# Changes to a minibinder against a DUF600 family protein

A helical tyrosine lies beside an exposed β-strand edge on the target, a DUF600 family protein from Gammaproteobacteria. An 87-residue minibinder pairs its third strand with that edge and lays its first helix across the neighbouring aromatic side chains. All structures and effects on binding described here are computed, not measured.

Target sequence: MRTDQEIYNDIGSVLLSIAPENASKVIMRAELSPENDHCKCEFDYINADTGNTDWFSAGAQANGDLFDFLVELRNYFLDNFKSKEKPFWHGCEVTVDVEALKINIEFKYEN

Starting binder: NFVERYELKAGDFHITVIIRALRGGGKSVNLKEFVEMMERYLEDLAERFNWSEEDRRSVENFLNGLRDAAERLPERVAITLRISAPL

Here is the predicted structure of the unmutated complex.
Amino acid sequence: MRTDQEIYNDIGSVLLSIAPENASKVIMRAELSPENDHCKCEFDYINADTGNTDWFSAGAQANGDLFDFLVELRNYFLDNFKSKEKPFWHGCEVTVDVEALKINIEFKYEN
Amino acid sequence: NFVERYELKAGDFHITVIIRALRGGGKSVNLKEFVEMMERYLEDLAERFNWSEEDRRSVENFLNGLRDAAERLPERVAITLRISAPL
């Protein structure tokens, strides 16, 4: 099993690779089923020239890769930081700053 | 009916935990179990990134805040975890 940093790097790399030209930030909003068998992902970017937020679609390969990485990330926390009850997130928002090369992940452990 | 925020800056990481009262019948998380997970996670980060003594003190203060919250707040709560990290 890989570290969280390695998984973050892969998520960031995919998001950067699918980012529309001229994106300053790429945003993924994901919901991952409890059974790890379905992921709903939506994408937005911030246009560097206008400052506007616009949606975009990822292709099948990118969606599949991101799904696999999110499953891996959730399992990383569950497997490596054991507790009697396994708290896990079901939704997250990932933001990549294209220029600064920083990733921000917000996990929701209950709605 | 409550919202509590705890922030940690250590190394190149910025970590925020927001604890909220439950609203309606959504899924909840056991606060003590979440805090135990955070303790192990932050100990692992501190070791892997060789955080300074100052950063390790910041982690201890942050965890003490969470532990105190877990003794005071309801057992089941809503939690948002935000992690900002370098790529």

Each candidate changes the parent, meaning the best binder so far, and is compared with it.

Candidate 1. F13W enlarges a ring on the binder's second strand, where Phe13 only grazes the target's Gln5. Predicted affinity increases, and this becomes the parent. Trp13 rests against target Tyr8, as does binder Ile83, while Ala85 loses that contact. The larger indole probably reaches surface that phenylalanine cannot.

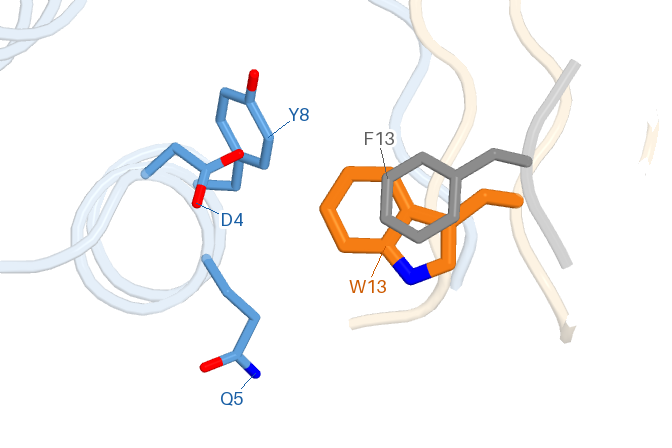
F13W near target Asp4, Gln5 and Tyr8, with the old side chain gray, the new one orange and target residues blue. Here and below, any dashes link polar atoms that lie close in one sampled model; the text follows the consensus of the predictions, so the two can differ.

Candidate 2. R23L alters a loop residue with no lasting target contact, and F34V replaces a helix ring lying against the target's Tyr109. The pair underperforms in silico and is dropped. Neither new residue holds a contact, and binder Ile79 and Leu81 lose their backbone hydrogen bond and packing, respectively, with Tyr109. Loss of the ring is the likelier cause, though it is not tested alone.

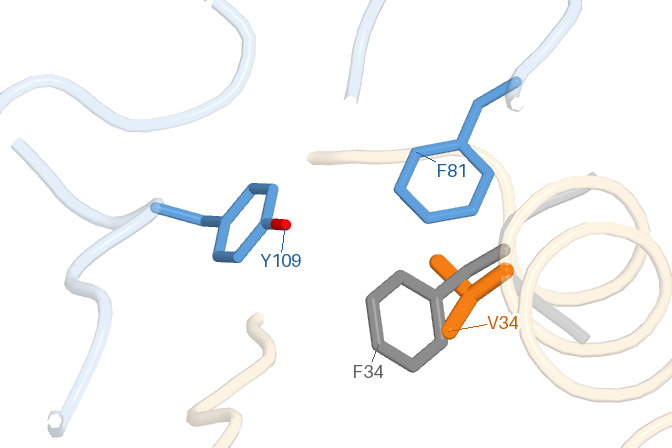
F34V beside target Phe81 and Tyr109.

Candidate 3. F49L changes a helix residue that leans on the target's Gln5. The result is a better predicted binder and is carried forward. Leu49 hardly reaches Gln5, and binder Tyr41 loses a hydrogen bond to target Tyr8, so the contacts do not explain the gain.

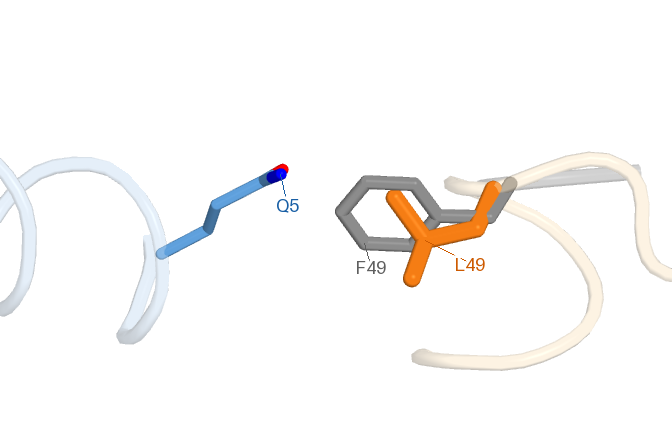
F49L beside target Gln5.

Candidate 4. L49Y, I83A and A85P come together. In the parent, Leu49 skims the target's Gln5, Ile83 nestles among its Tyr8, Phe77 and Phe107, and Ala85 pairs with its Ile103 backbone. The predicted effect is negative, and the parent stays. Tyr49 hydrogen-bonds to Gln5, but Ala83 retains only its backbone bond to target Ile105. Pro85 touches Tyr8 and Ile103 but, lacking an amide hydrogen, gives up the strand pairing. Lost packing and pairing plausibly outweigh the additions.

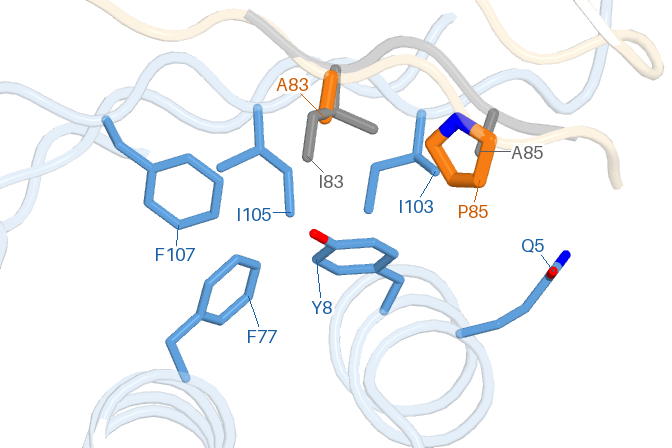
I83A and A85P among target Tyr8, Phe77, Ile103, Ile105 and Phe107.

Candidate 5. The changes are L22P, M37F and R40A. Loop residue Leu22 has no stable target partner; on the helix, Met37 contacts the target's Phe77, Asn80 and Phe81, while Arg40 bonds to its Asn80 backbone and lies against its Lys82. Predicted affinity decreases, so none is kept. Phe37 has methionine's partners, Ala40 loses the bond, and binder Tyr41 and Ile83 both lose contact with Phe77. The rigid new ring may crowd its neighbours, although the other changes could contribute.

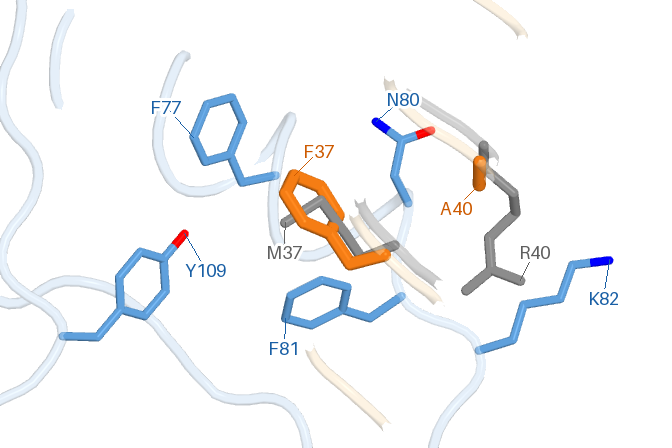
M37F and R40A near target Phe77, Asn80, Phe81 and Lys82.

Candidate 6. S28G alters a loop serine that brushes the target's Glu110 and Asn111, and R82S replaces a strand arginine salt-bridged to its Glu106. This candidate outperforms the parent in silico and takes its place. Binder Ser82 and Ser84 both hydrogen-bond to target Asn104, and binder Arg20 gains a salt bridge to Glu110. Either the short polar side chain or glycine's backbone freedom could be responsible.

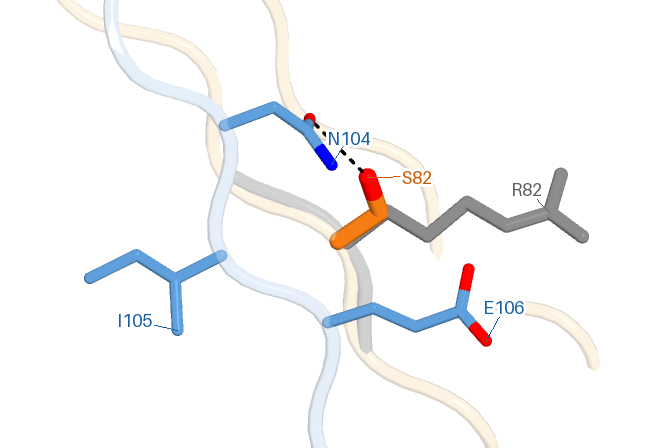
R82S opposite target Asn104, Ile105 and Glu106.

Candidate 7. E33A replaces a helix glutamate hydrogen-bonded to the target's Ser83, while L81I reshapes a strand residue seated against its Phe107 and Tyr109. Predicted affinity is essentially unchanged, and the parent stands. Ala33 makes only glancing contacts, and Ile81 preserves leucine's packing and backbone bond. The glutamate seems dispensable, and either branched side chain appears to suit the two rings.

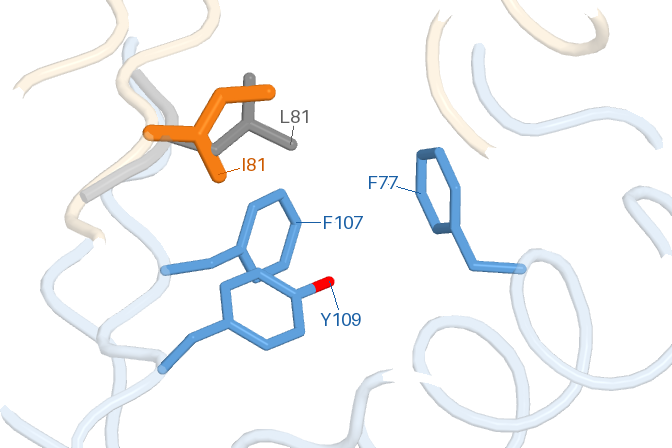
L81I with target Phe77, Phe107 and Tyr109.

Candidate 8. Y41F accompanies A85I. Helix residue Tyr41 hydrogen-bonds to the target's Asp4 and touches its Tyr76 and Phe77, whereas Ala85 offers just a backbone bond to its Ile103. The predicted effect is neutral, and neither change is retained. Phe41 loses the Asp4 bond and sits against target Phe77 and Phe81, while Ile85 adds packing with target Tyr8 and Ile103. A loss and a gain may cancel, or both may be small.

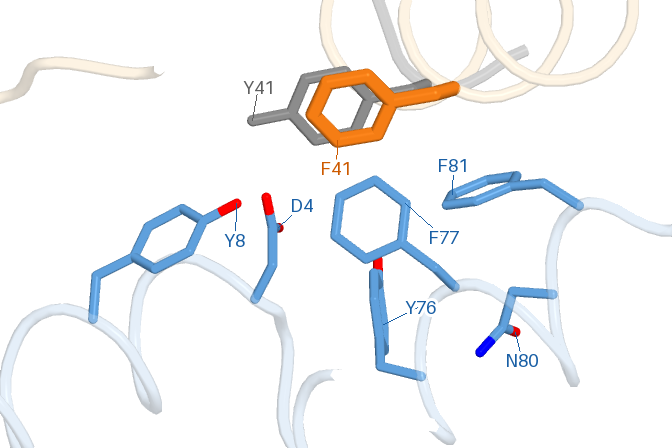
Y41F among target Asp4, Tyr8, Tyr76, Phe77 and Phe81.

Candidate 9. V29L lengthens a loop residue resting on the target's Pro87 and Tyr109. It performs about as well in silico, so valine stays. Leu29 meets the same two partners, suggesting that the extra carbon finds little more to bury.

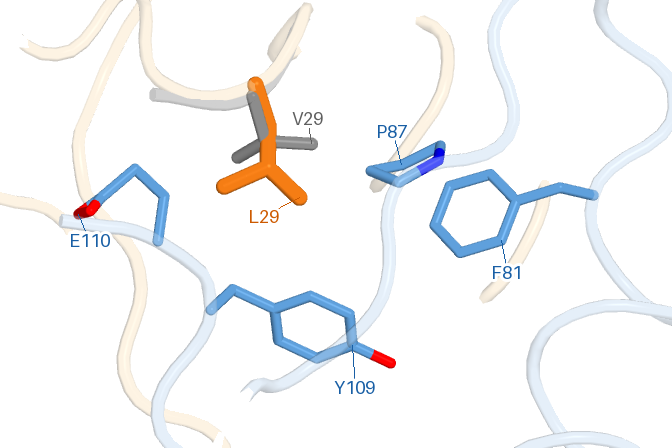
V29L near target Pro87 and Tyr109.

Candidate 10. S84Q extends a strand side chain that hydrogen-bonds to the target's Asn104. Predicted affinity holds level, leaving the parent in place. Gln84 lies along target Lys102 and Asn104 without that bond, apparently an even exchange of polar contact for packing.

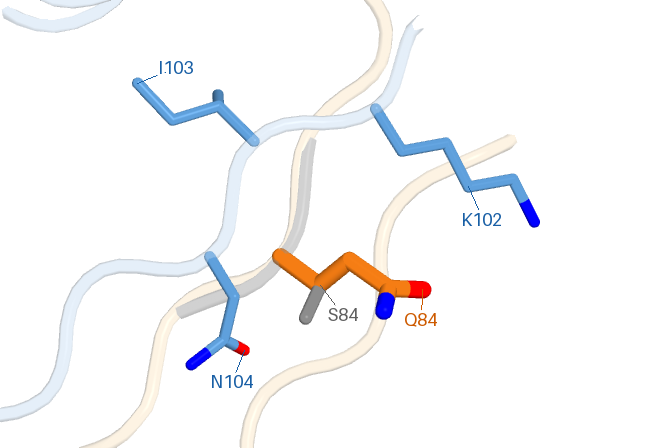
S84Q opposite target Lys102, Ile103 and Asn104.

Candidate 11. E33A and A85I return, joined by R40M. The parent's Glu33 bonds to target Ser83, its Arg40 to the target's Asn80 backbone beside Lys82, and its Ala85 to the target's Ile103 backbone. Predicted affinity increases, and all three are carried forward. Ala33 bonds to Ser83 through its backbone, Met40 lies against target Phe81 and Lys82, and Ile85 covers target Tyr8 and Ile103. Binder Tyr41 also regains its bond to Tyr8. Added nonpolar packing and removal of a positive charge near Lys82 may both help, but no single change can be credited.

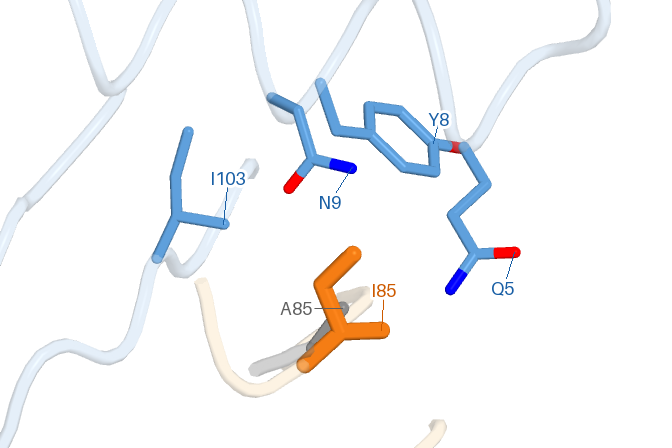
A85I beside target Gln5, Tyr8, Asn9 and Ile103.

Candidate 12. L87V shortens the binder's last residue, which touches the target's Gly12, Leu101, Lys102 and Ile103. It is a comparable predicted binder and is not adopted. Val87 loses Gly12 but keeps the others, including a backbone bond to Leu101, so leucine's longer reach probably adds little.

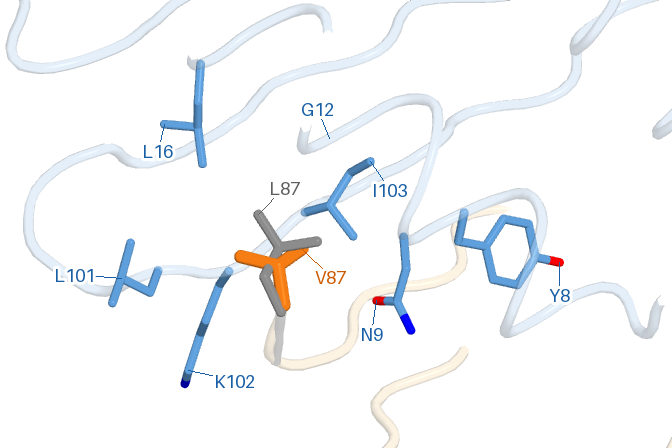
L87V near target Gly12, Leu101, Lys102 and Ile103.

Candidate 13. M40A trims the helix methionine that spans the target's Phe81 and Lys82. Predicted affinity scarcely moves, and the parent remains. Ala40 still touches Phe81, though not Lys82. This suggests that methionine's length is not essential to the gain in candidate 11, and that a small residue here need not explain candidate 5.

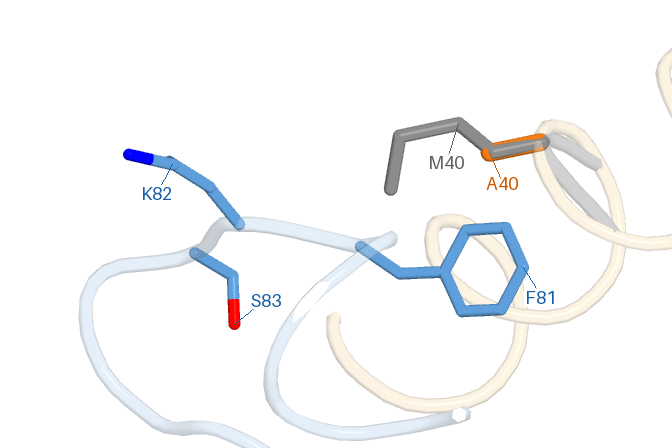
M40A beside target Phe81, Lys82 and Ser83.

Candidate 14. S82N puts an amide where the strand serine hydrogen-bonds to the target's Asn104. The two designs are about level in silico, so serine stays. Asn82 preserves the bond and also touches target Glu106; either small polar group seems able to serve.

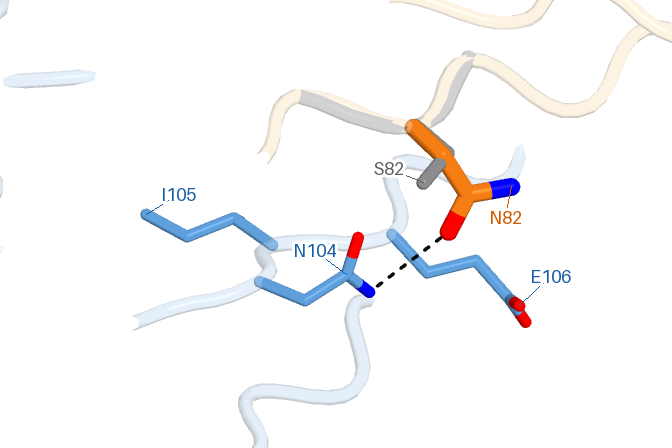
S82N opposite target Asn104, Ile105 and Glu106.

Candidate 15. Two loop changes, G26S and N30S, join S82R. Gly26 skirts the target's Glu110 and Asn111, Asn30 contacts its Glu85, and Ser82 bonds to its Asn104. The predicted effect is negligible, and the parent is kept. Ser26 bonds to the Glu110 backbone and Arg82 restores the salt bridge to target Glu106, but Ser30 hardly reaches Glu85 and binder Gly28 loses its backbone bond to Asn111. These trades may balance, and they caution against crediting candidate 6 to arginine's removal alone.

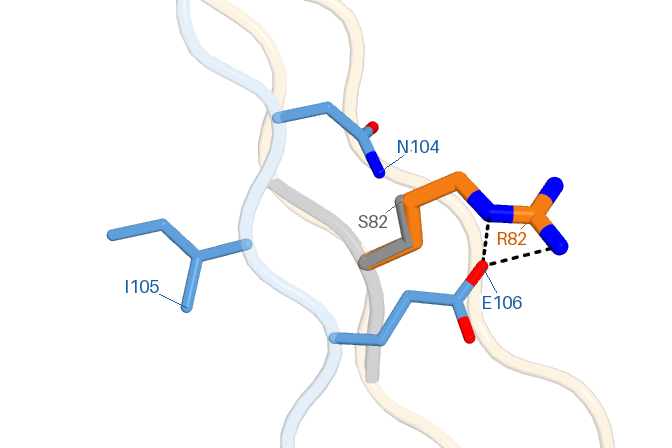
S82R opposite target Asn104, Ile105 and Glu106.

Candidate 16. R48N and L49H alter adjacent helix residues. Arg48 touches the target's Thr3, forms a salt bridge with its Asp4 and hydrogen-bonds to its Tyr76, while Leu49 grazes its Gln5. Predicted affinity stays about the same, and neither change is taken up. Asn48 has no lasting target contact, and His49 remains at the fringe of Gln5. The contacts do not explain why losing so much costs so little, though polar interactions at an interface's rim often compete with water.

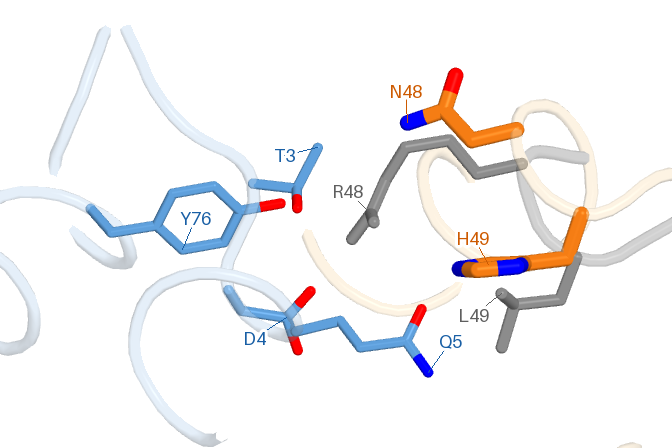
R48N and L49H near target Thr3, Asp4, Gln5 and Tyr76.

The best design overall is candidate 11, a far better predicted binder than the start, with a confidently modelled interface. It carries F13W, S28G, E33A, R40M, F49L, R82S and A85I.

Final binder: NFVERYELKAGDWHITVIIRALRGGGKGVNLKAFVEMMEMYLEDLAERLNWSEEDRRSVENFLNGLRDAAERLPERVAITLSISIPL

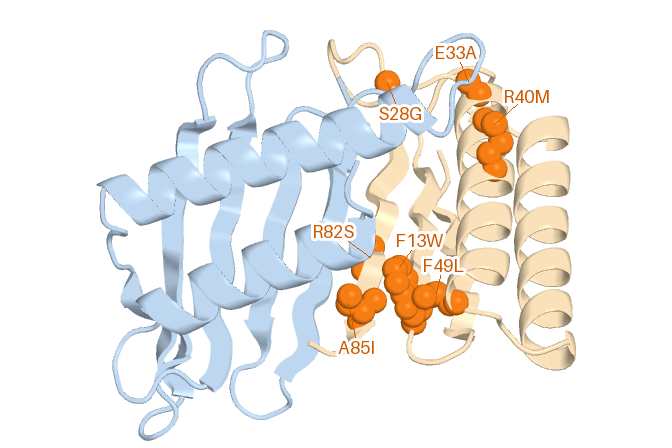
The final complex, with the target pale blue, the binder pale orange and side chains that differ from the start as orange spheres.

The predictions favor a binder whose backbone pairs with the target's strand edge from Leu101 to Tyr109, using positions 79, 81, 83, 85 and 87. Branched nonpolar side chains suit this stretch: leucine or isoleucine at 81, isoleucine at 83 and 85, and leucine or valine at 87. Around it, they favor tryptophan at 13 to reach target Tyr8, with binder Phe34, Met37 and an aromatic residue at 41 covering the target's Tyr109, Phe77 and Phe81. Leucine is preferred to phenylalanine at 49.

The modelled periphery is more forgiving: binder position 40 accepts methionine or alanine, and 82 and 84 accept polar side chains of different lengths. The changes to avoid, each seen only alongside others, are shrinking the binder's Phe34 or Ile83, placing a bulky ring at 37, and interrupting the paired strand with proline.